The starting design is a nanobody set against a bacterial MaoC-like domain-containing protein. Every structure and outcome here comes from computation, and none has been confirmed by experiment.

Target sequence: MKTGDEIPSRSFRMTQEIINAWAEVSTDFNPLHVDLEFAQASPFGGTIAHGHIAVSWLSEMLHAFFGRQWLEGGRLFEVKFIAPIKPGDEIIVAGKVTAVEGGRAFCEVWVEKADGQKCVAGKAECRVSD

Starting nanobody: QVQLVESGGGLVQAGGSLKVSCAASGRTSDIAVLAWFRQAPGKEREFVSGIDGGGDPNYADSVKGRFTISRDNTKNTVSLQMDSLKPEDTAVYYCAAIEFELDGPGRESYIYYWGQGTQVTVSS

Modelled complex:
């Protein structure tokens, strides 16, 4: 692994079914996620995905990339939520290695819509095998 | 803390147009949505229009096709162009900023910041 390496991207389609399943598992039933009538009257204009779904997508990509080292001490940090993810959105989860120093890799990571609009941005670091 | 200052309200005749603006200052990096709400006398505050960080707008049904929201992320401003105004649009218009936070494992919060409002009066 070296500076400039792209993390293999992943594509998802956000759906209300995914959001509802996340609500059940997380027990987060905020009506912004699960009540269309409530959410339509909100500034969001409809239901939105839990922010933790995007965090889980980033974590899954990073786990696949770093393997066991991610579980042992990988960090996802400085996560910023730029725009909500909505049912029907086509999503790309991506990242790149920005530095490799002292047995650690540093990454920029993001979640974006297919049109290039960033929804979530963050940083990651993970120990790498020598 | 986010501070919001509205401007541009006033008196206009039915069928006319008016633009209200809102400047956001302070810690604005975590604002997910900027929005307009309104409150007519004797009524509850209601959603009018919102726009996210990517510029994706939404509108209440009562204003679709007549109102246009826009956002300038460089100046941290949001504006609402109101065309074809009706007497029932008479209200105090409030700017709102919605901050999203992860509050810990599995918990999320949406924090609303409000401006003081600007009066819009549409005469018949």
């Amino acid at each position: 692994m070296k500076t400039g390496d792209e993390i293999p991207s992943r594509s998802f389609r956000m759906t209300q079914e995914i959001i509802n399943a996340w609500a059940e598992v997380s027990t987060d039933f905020n009506p912004l996620h699960v009540d269309l009538e409530f959410a339509q009257a909100s500034p969001f204009g409809g239901t939105i995905a839990h922010g933790h779904i995007a965090v889980s997508w980033l974590s899954e990509m990073l786990h696949a990339f770093f393997g066991r080292q991610w579980l042992e001490g990988g960090r996802l940090f400085e996560v910023k939520f730029i725009a909500p993810i909505k049912p029907g959105d086509e999503i790309i989860v991506a990242g790149k290695v920005t530095a490799v120093e002292g047995g650690r890799a540093f990454c920029e990571v993001w979640v974006e819509k297919a049109d290039g609009q960033k929804c979530v941005a963050g940083k990651a670091e993970c120990r790498v095998s020598d | 803390q986010v501070q919001l200052v509205e401007s541009g309200g006033g008196l206009v005749q039915a069928g006319g147009s008016l633009k209200v603006s809102c400047a956001a200052s302070g810690r604005t990096s975590d604002i997910a949505v900027l929005a307009w709400f309104r409150q007519a006398p004797g009524k509850e505050r209601e959603f009018v229009s919102g726009i996210d960080g990517g510029g994706d707008p939404n509108y209440a049904d009562s204003v679709k096709g007549r109102f246009t929201i826009s956002r300038d992320n460089t100046k941290n401003t949001v504006s609402l162009q109101m065309d074809s105004l009706k007497p029932e649009d008479t209200a105090v218009y409030y700017c709102a900023a919605i901050e999203f936070e992860l509050d810990g494992p599995g918990r999320e919060s949406y924090i609303y910041y409000w401006g003081q409002g600007t009066q819009v009066t549409v005469s018949s």

Residues are numbered sequentially along each chain, not by an antibody scheme. The nanobody's V33 and A35 (CDR1), F37 and F47 (framework) and I98 (CDR3) gather around the target loop holding S42, P43 and F44. In CDR2, N58 hydrogen-bonds to that loop's backbone, D52 rests against target A83 and P84, and D56 forms a salt bridge with target K86. CDR3 extends further, with F100, L102 and E108 around target H50 to H52 and F81, and Y110 against target L32, F44 and I48. All edits are to the nanobody, and each candidate is built on the running best, initially this design.

Problem: D52 in CDR2 lies against target A83 and P84, while R107 in CDR3 only grazes target H52. Is the target predicted to be bound less tightly after D52S and R107T?

Solution: Yes, less tightly. S52 keeps P84 but loses A83, and T107 still only grazes H52. Nanobody D56 switches from target K86 to K113, and E108 loses its hydrogen bond to the target's H52 backbone. The shorter serine may fit less snugly, but this candidate cannot separate the two edits.

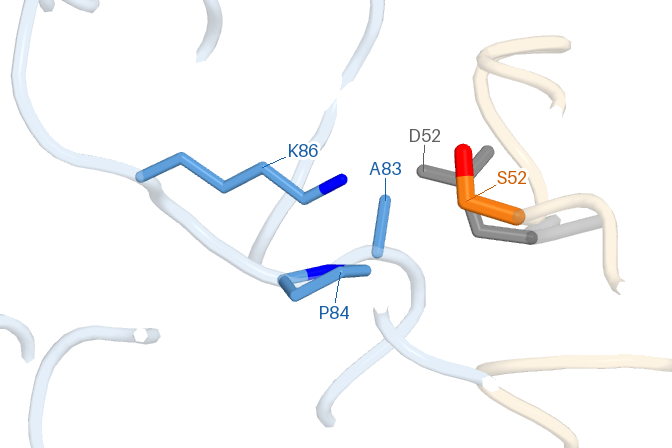
D52S near target A83, P84 and K86, with the old side chain in gray, the new one in orange and target residues in blue. The close-ups each come from a single predicted structure, whose polar contacts are dashed; the discussion ignores those that don't recur across predictions.

Problem: G53 in CDR2 sits at the fringe of target I82 and Q117, and R107 at the fringe of H52. In predicted binding, is the G53Y and R107H variant an improvement or a regression over the running best?

Solution: A regression. Y53 packs against I82 and H107 remains peripheral, while nanobody D52 loses target A83. A bulky ring in place of glycine may disturb CDR2, although either edit could be responsible.

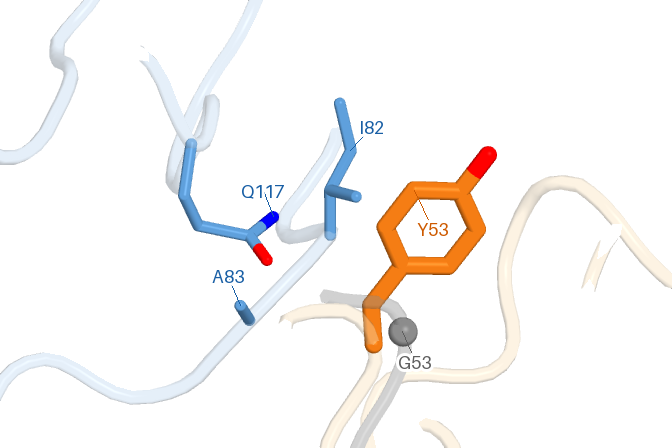
G53Y beside target I82, A83 and Q117.

Problem: Y112 in CDR3 makes only glancing contact with target P43. Does predicted binding survive Y112D intact?

Solution: No, it weakens greatly. D112 finds no stable partner and the nanobody shifts on the target. Despite some new contacts, E108 loses its hold on target H50 and the G51 backbone. The tyrosine probably helps support the shape of CDR3, a job a small charged residue would do poorly.

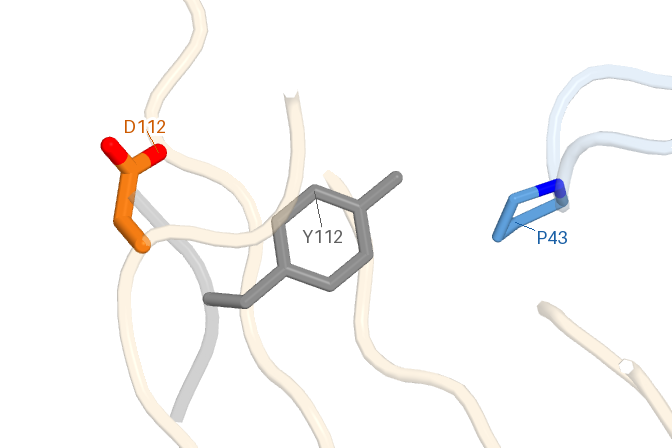
Y112D shown with target P43.

Problem: R107 in CDR3 just brushes target H52. Does R107G cost us anything in predicted binding?

Solution: No cost; binding holds at about the same level, and the starting design stays the running best. G107 brushes H52 too, though neighboring E108 loses a hydrogen bond to that histidine. Since the whole side chain can go, the arginine appears to contribute little.

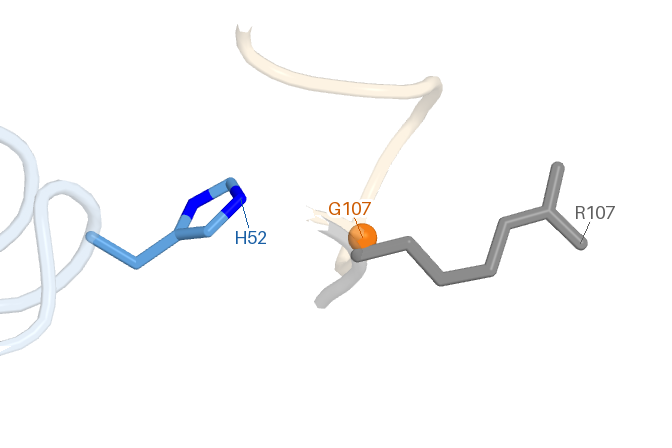
R107G shown with target H52.

Problem: Y110 in CDR3 nestles against target L32, F44 and I48. Is the target expected to be bound less tightly after Y110P?

Solution: Yes, far less tightly. P110 has no lasting contact with the target, and the links from nanobody D52 to A83, D56 to K86 and E108 to the H52 backbone also go. Proline cannot cover this hydrophobic patch as an aromatic ring does, and its constrained backbone may distort CDR3.

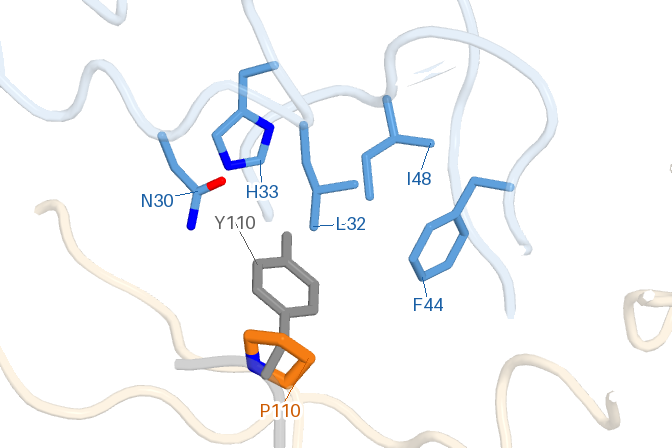
Y110P among target N30, L32, H33, F44 and I48.

Problem: D52 in CDR2 touches target A83 and P84. In modelled binding, is D52S alone an improvement or a regression over the running best?

Solution: A regression. S52 again keeps P84 and loses A83, this time with no other contact changing. Aspartate's extra reach, or perhaps its charge near target K86, seems useful. This edit could account for the first candidate's decline without any help from R107T.

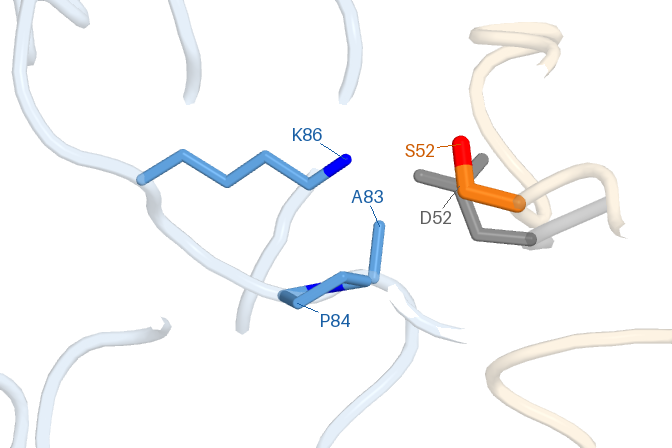
D52S beside target A83, P84 and K86.

Problem: G104 in CDR3 lightly touches target H52. Does computed binding survive G104V intact?

Solution: No, it weakens. V104 makes no consistent target contact, and nanobody I98 comes away from target F44. The contacts explain little here, but glycine permits backbone angles that branched valine resists, so the loop may need that freedom.

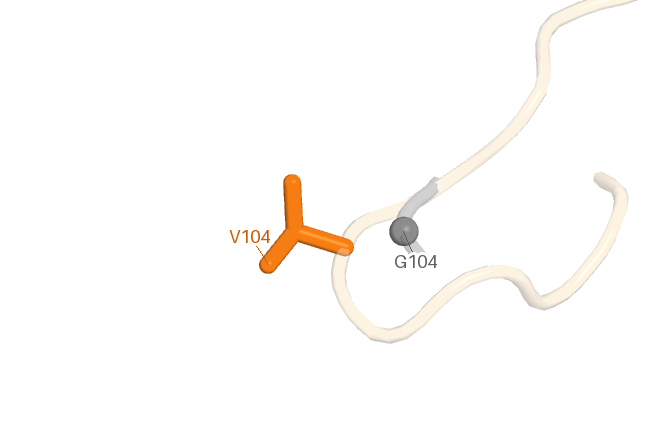
G104V, with no target residue near enough to be drawn.

Problem: V33 in CDR1 packs against target F44, and Y110 in CDR3 against L32, F44 and I48. Do V33F and Y110K cost us anything in predicted binding?

Solution: Yes, a great deal is lost. The complex can no longer be placed reliably, so there are no new contacts to read. Phenylalanine may crowd F44, and lysine brings a charge to a hydrophobic patch. The result agrees with Y110P, but the blame cannot be divided between the edits.

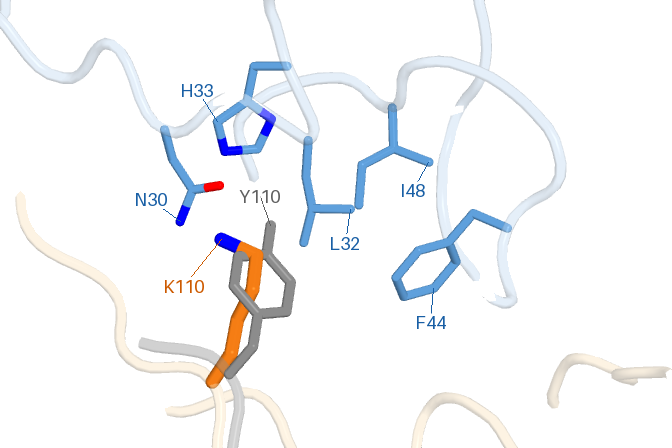
Y110K among target N30, L32, H33, F44 and I48.

Problem: G50 in CDR2 skims target P43. E108 in CDR3 hydrogen-bonds to target H33 and H52 and to the backbone of G51 and H52, and packs against H50 and H52, though it lies near the like-charged D28. Is the target predicted to be bound less tightly after G50A and E108I?

Solution: Yes, far less tightly, and no dependable binding arrangement emerges. Isoleucine removes the charge conflict with D28 but cannot accept the glutamate's hydrogen bonds. That is a plausible cause, although the added methyl at position 50 could also crowd the interface.

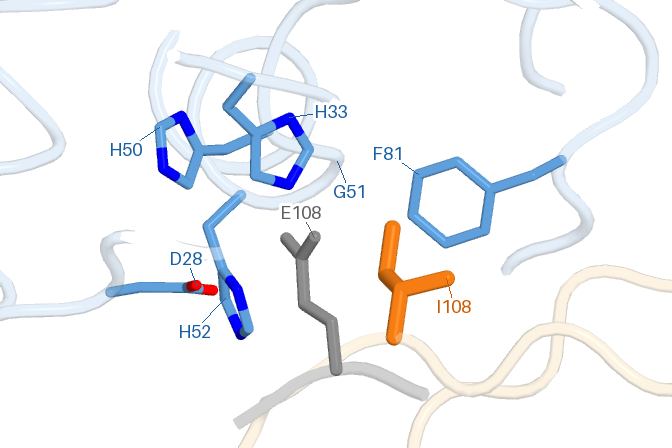
E108I among target D28, H33, H50, G51, H52 and F81.

Problem: F100 in CDR3 rests on target G51 and F81. In predicted binding, is the F100V variant an improvement or a regression over the running best?

Solution: An improvement, and it becomes the running best. V100 keeps F81 and gives up G51. Elsewhere, nanobody S29 gains a hydrogen bond to target K80, and N58 gains one to the S42 backbone. A smaller hydrophobic side chain may let the nanobody settle more comfortably than the ring allows.

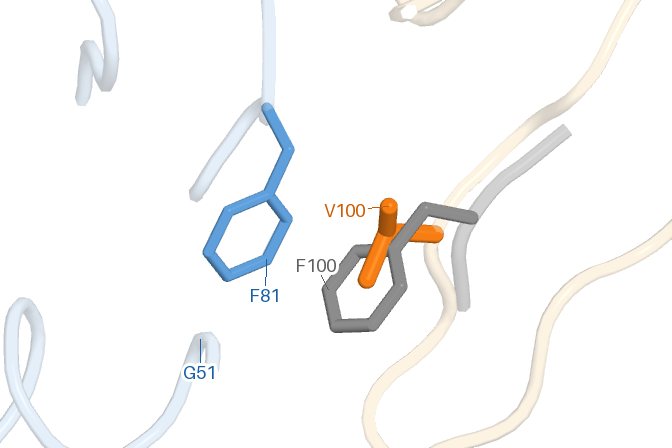
F100V next to target G51 and F81.

Problem: In the running best, D56 in CDR2 has no persistent partner on the target. Does predicted binding survive D56E intact?

Solution: Yes, intact and essentially unchanged, so the edit is not kept. E56 finds no regular partner either. The same charge on a slightly longer side chain seems to matter little at this edge of the interface.

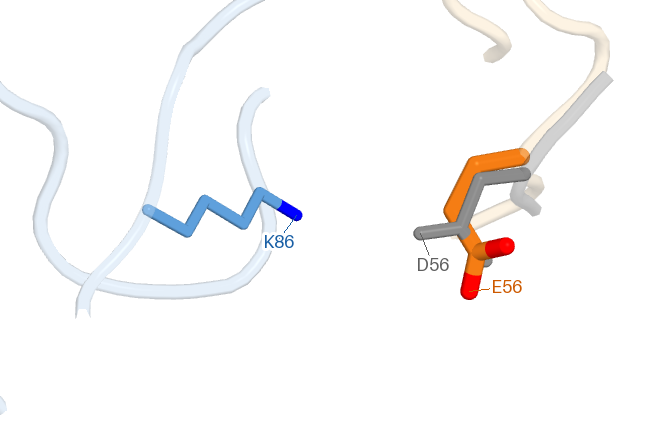
D56E shown with target K86.

Problem: N58 in CDR2 hydrogen-bonds to the target's S42 backbone and touches G45. E108, still near target D28, packs against H50 and H52 and bonds to the backbone of G51 and H52. Do N58M and E108Y cost us anything in modelled binding?

Solution: Yes, the loss is large, and the nanobody's placement becomes uncertain. Methionine is a poor substitute for asparagine's hydrogen-bonding amide, and tyrosine is probably too bulky for the glutamate's site. Both edits remove side chains that grip the target's backbone, so either or both may be at fault.

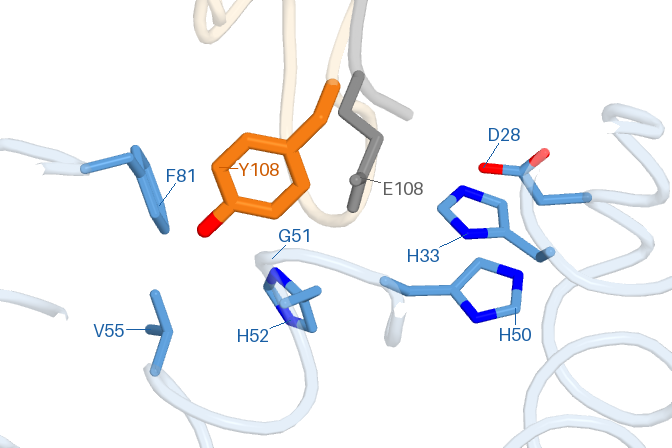
E108Y among target D28, H33, H50, G51, H52, V55 and F81.

Problem: G106 in CDR3 hovers at the edge of target S26, D28 and H52, and R107 now hydrogen-bonds to H52 through its own backbone. Is the target expected to be bound less tightly after G106L and R107S?

Solution: No, more tightly, and both edits join F100V in the running best. L106 packs against W22 and S26 on a target helix, S107 keeps the backbone bond to H52, and nanobody P105 adds another. Leucine against tryptophan offers new hydrophobic burial, while a backbone bond needs no arginine. That reading is plausible, but neither edit is tested alone.

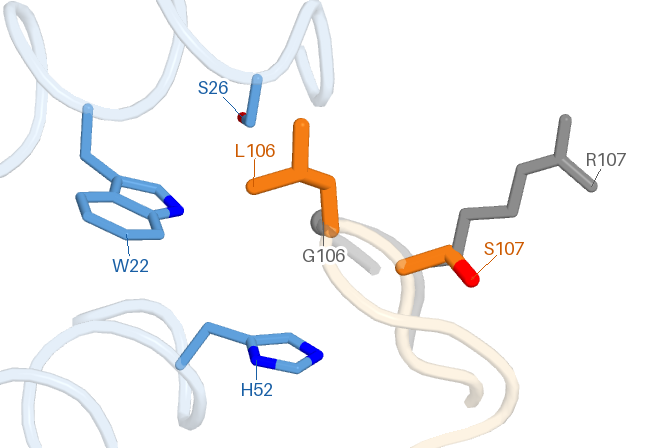
G106L and R107S beside target W22, S26 and H52.

Problem: V100 in CDR3 sits against target F81. In computed binding, is the V100L variant an improvement or a regression over the running best?

Solution: Neither; it performs on par, and valine stays. L100 also contacts F81. Nanobody E108 gains packing against target H52, while V33 loses P43 and Y110 loses a hydrogen bond to H33. Either aliphatic side chain seems adequate here, with the earlier phenylalanine perhaps too large or rigid.

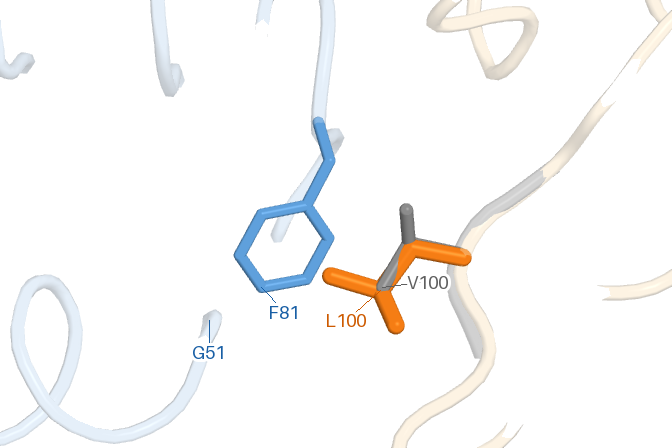
V100L next to target G51 and F81.

Problem: D56 in CDR2 now forms a salt bridge with target K113, and V100 contacts F81. Does predicted binding survive D56E and V100L intact?

Solution: Yes, intact but no better, so neither edit is kept. E56 reaches both K86 and K113, L100 stays on F81, and nanobody E108 again gains H52 packing as Y110 loses its bond to H33. The extra salt bridge brings no evident benefit, perhaps because ion pairs exposed to water are worth little.

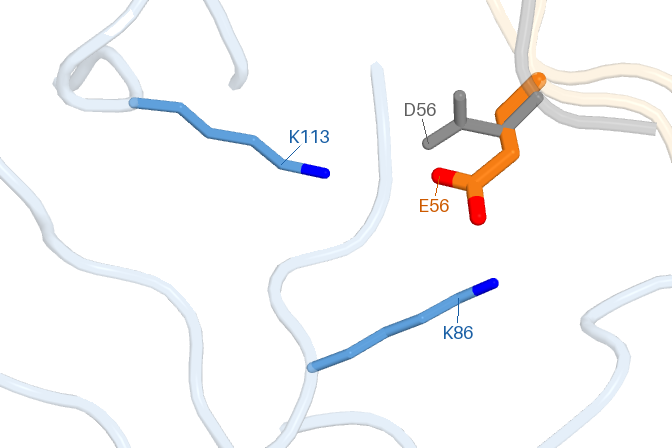
D56E near target K86 and K113.

Problem: G54 in CDR2 makes only faint contact with target A83 and Q117. Does G54A cost us anything in expected binding?

Solution: No cost; binding holds about level, and the running best is unchanged. A54 packs against Q117 and hydrogen-bonds to it through the nanobody backbone. There appears to be room for a methyl group, but these peripheral contacts add no clear advantage.

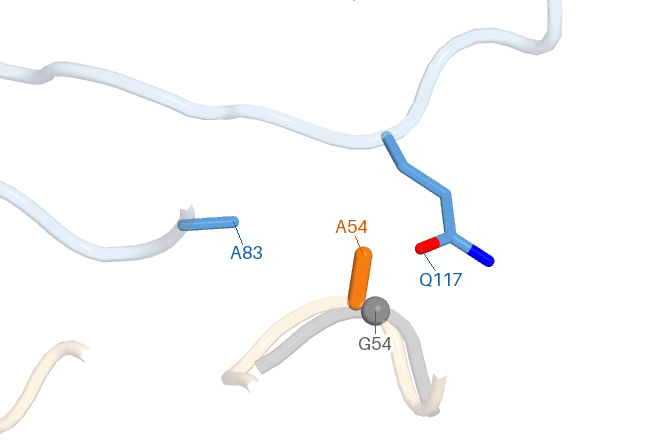
G54A beside target A83 and Q117.

The overall best carries F100V, G106L and R107S. It is predicted to bind far better than the starting design, and its interface is modelled with confidence.

Final nanobody: QVQLVESGGGLVQAGGSLKVSCAASGRTSDIAVLAWFRQAPGKEREFVSGIDGGGDPNYADSVKGRFTISRDNTKNTVSLQMDSLKPEDTAVYYCAAIEVELDGPLSESYIYYWGQGTQVTVSS

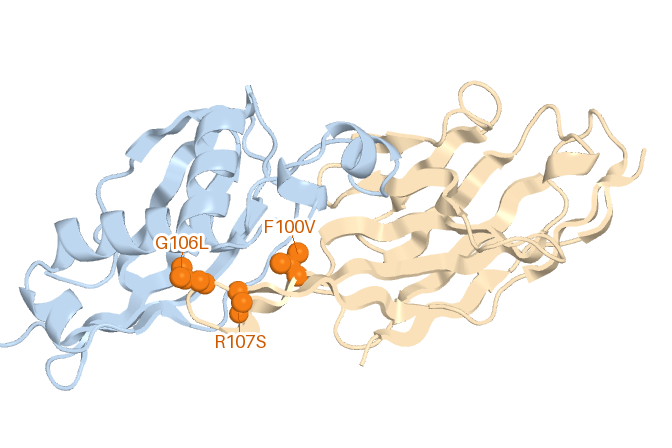
The whole final complex, with the target in pale blue, the nanobody in pale orange and the side chains that differ from the start as orange spheres.

The predictions favor a binder that cups the target's P43 and F44 with hydrophobic residues, here V33, A35, F37, F47 and I98, and lays an aromatic Y110 across target L32, F44 and I48. They favor valine or leucine at binder position 100 against target F81, and the pairing of L106 with S107, which reaches target W22 and S26 and keeps a backbone bond to H52. Polar side chains appear to belong where the target's backbone is exposed, with E108 at G51 and H52 and N58 at S42, although both are changed only alongside other edits.

The predictions also favor keeping D52, the flexible G104 and Y112, even though the last two touch the target only lightly in the starting design. They argue against serine at 52, valine at 104, proline at 110 and aspartate at 112, and less conclusively against lysine at 110 or replacing E108 with a hydrophobic or aromatic residue. Binder positions 54, 56 and 107 tolerate some change, but extra contacts at the rim do not by themselves improve predicted binding.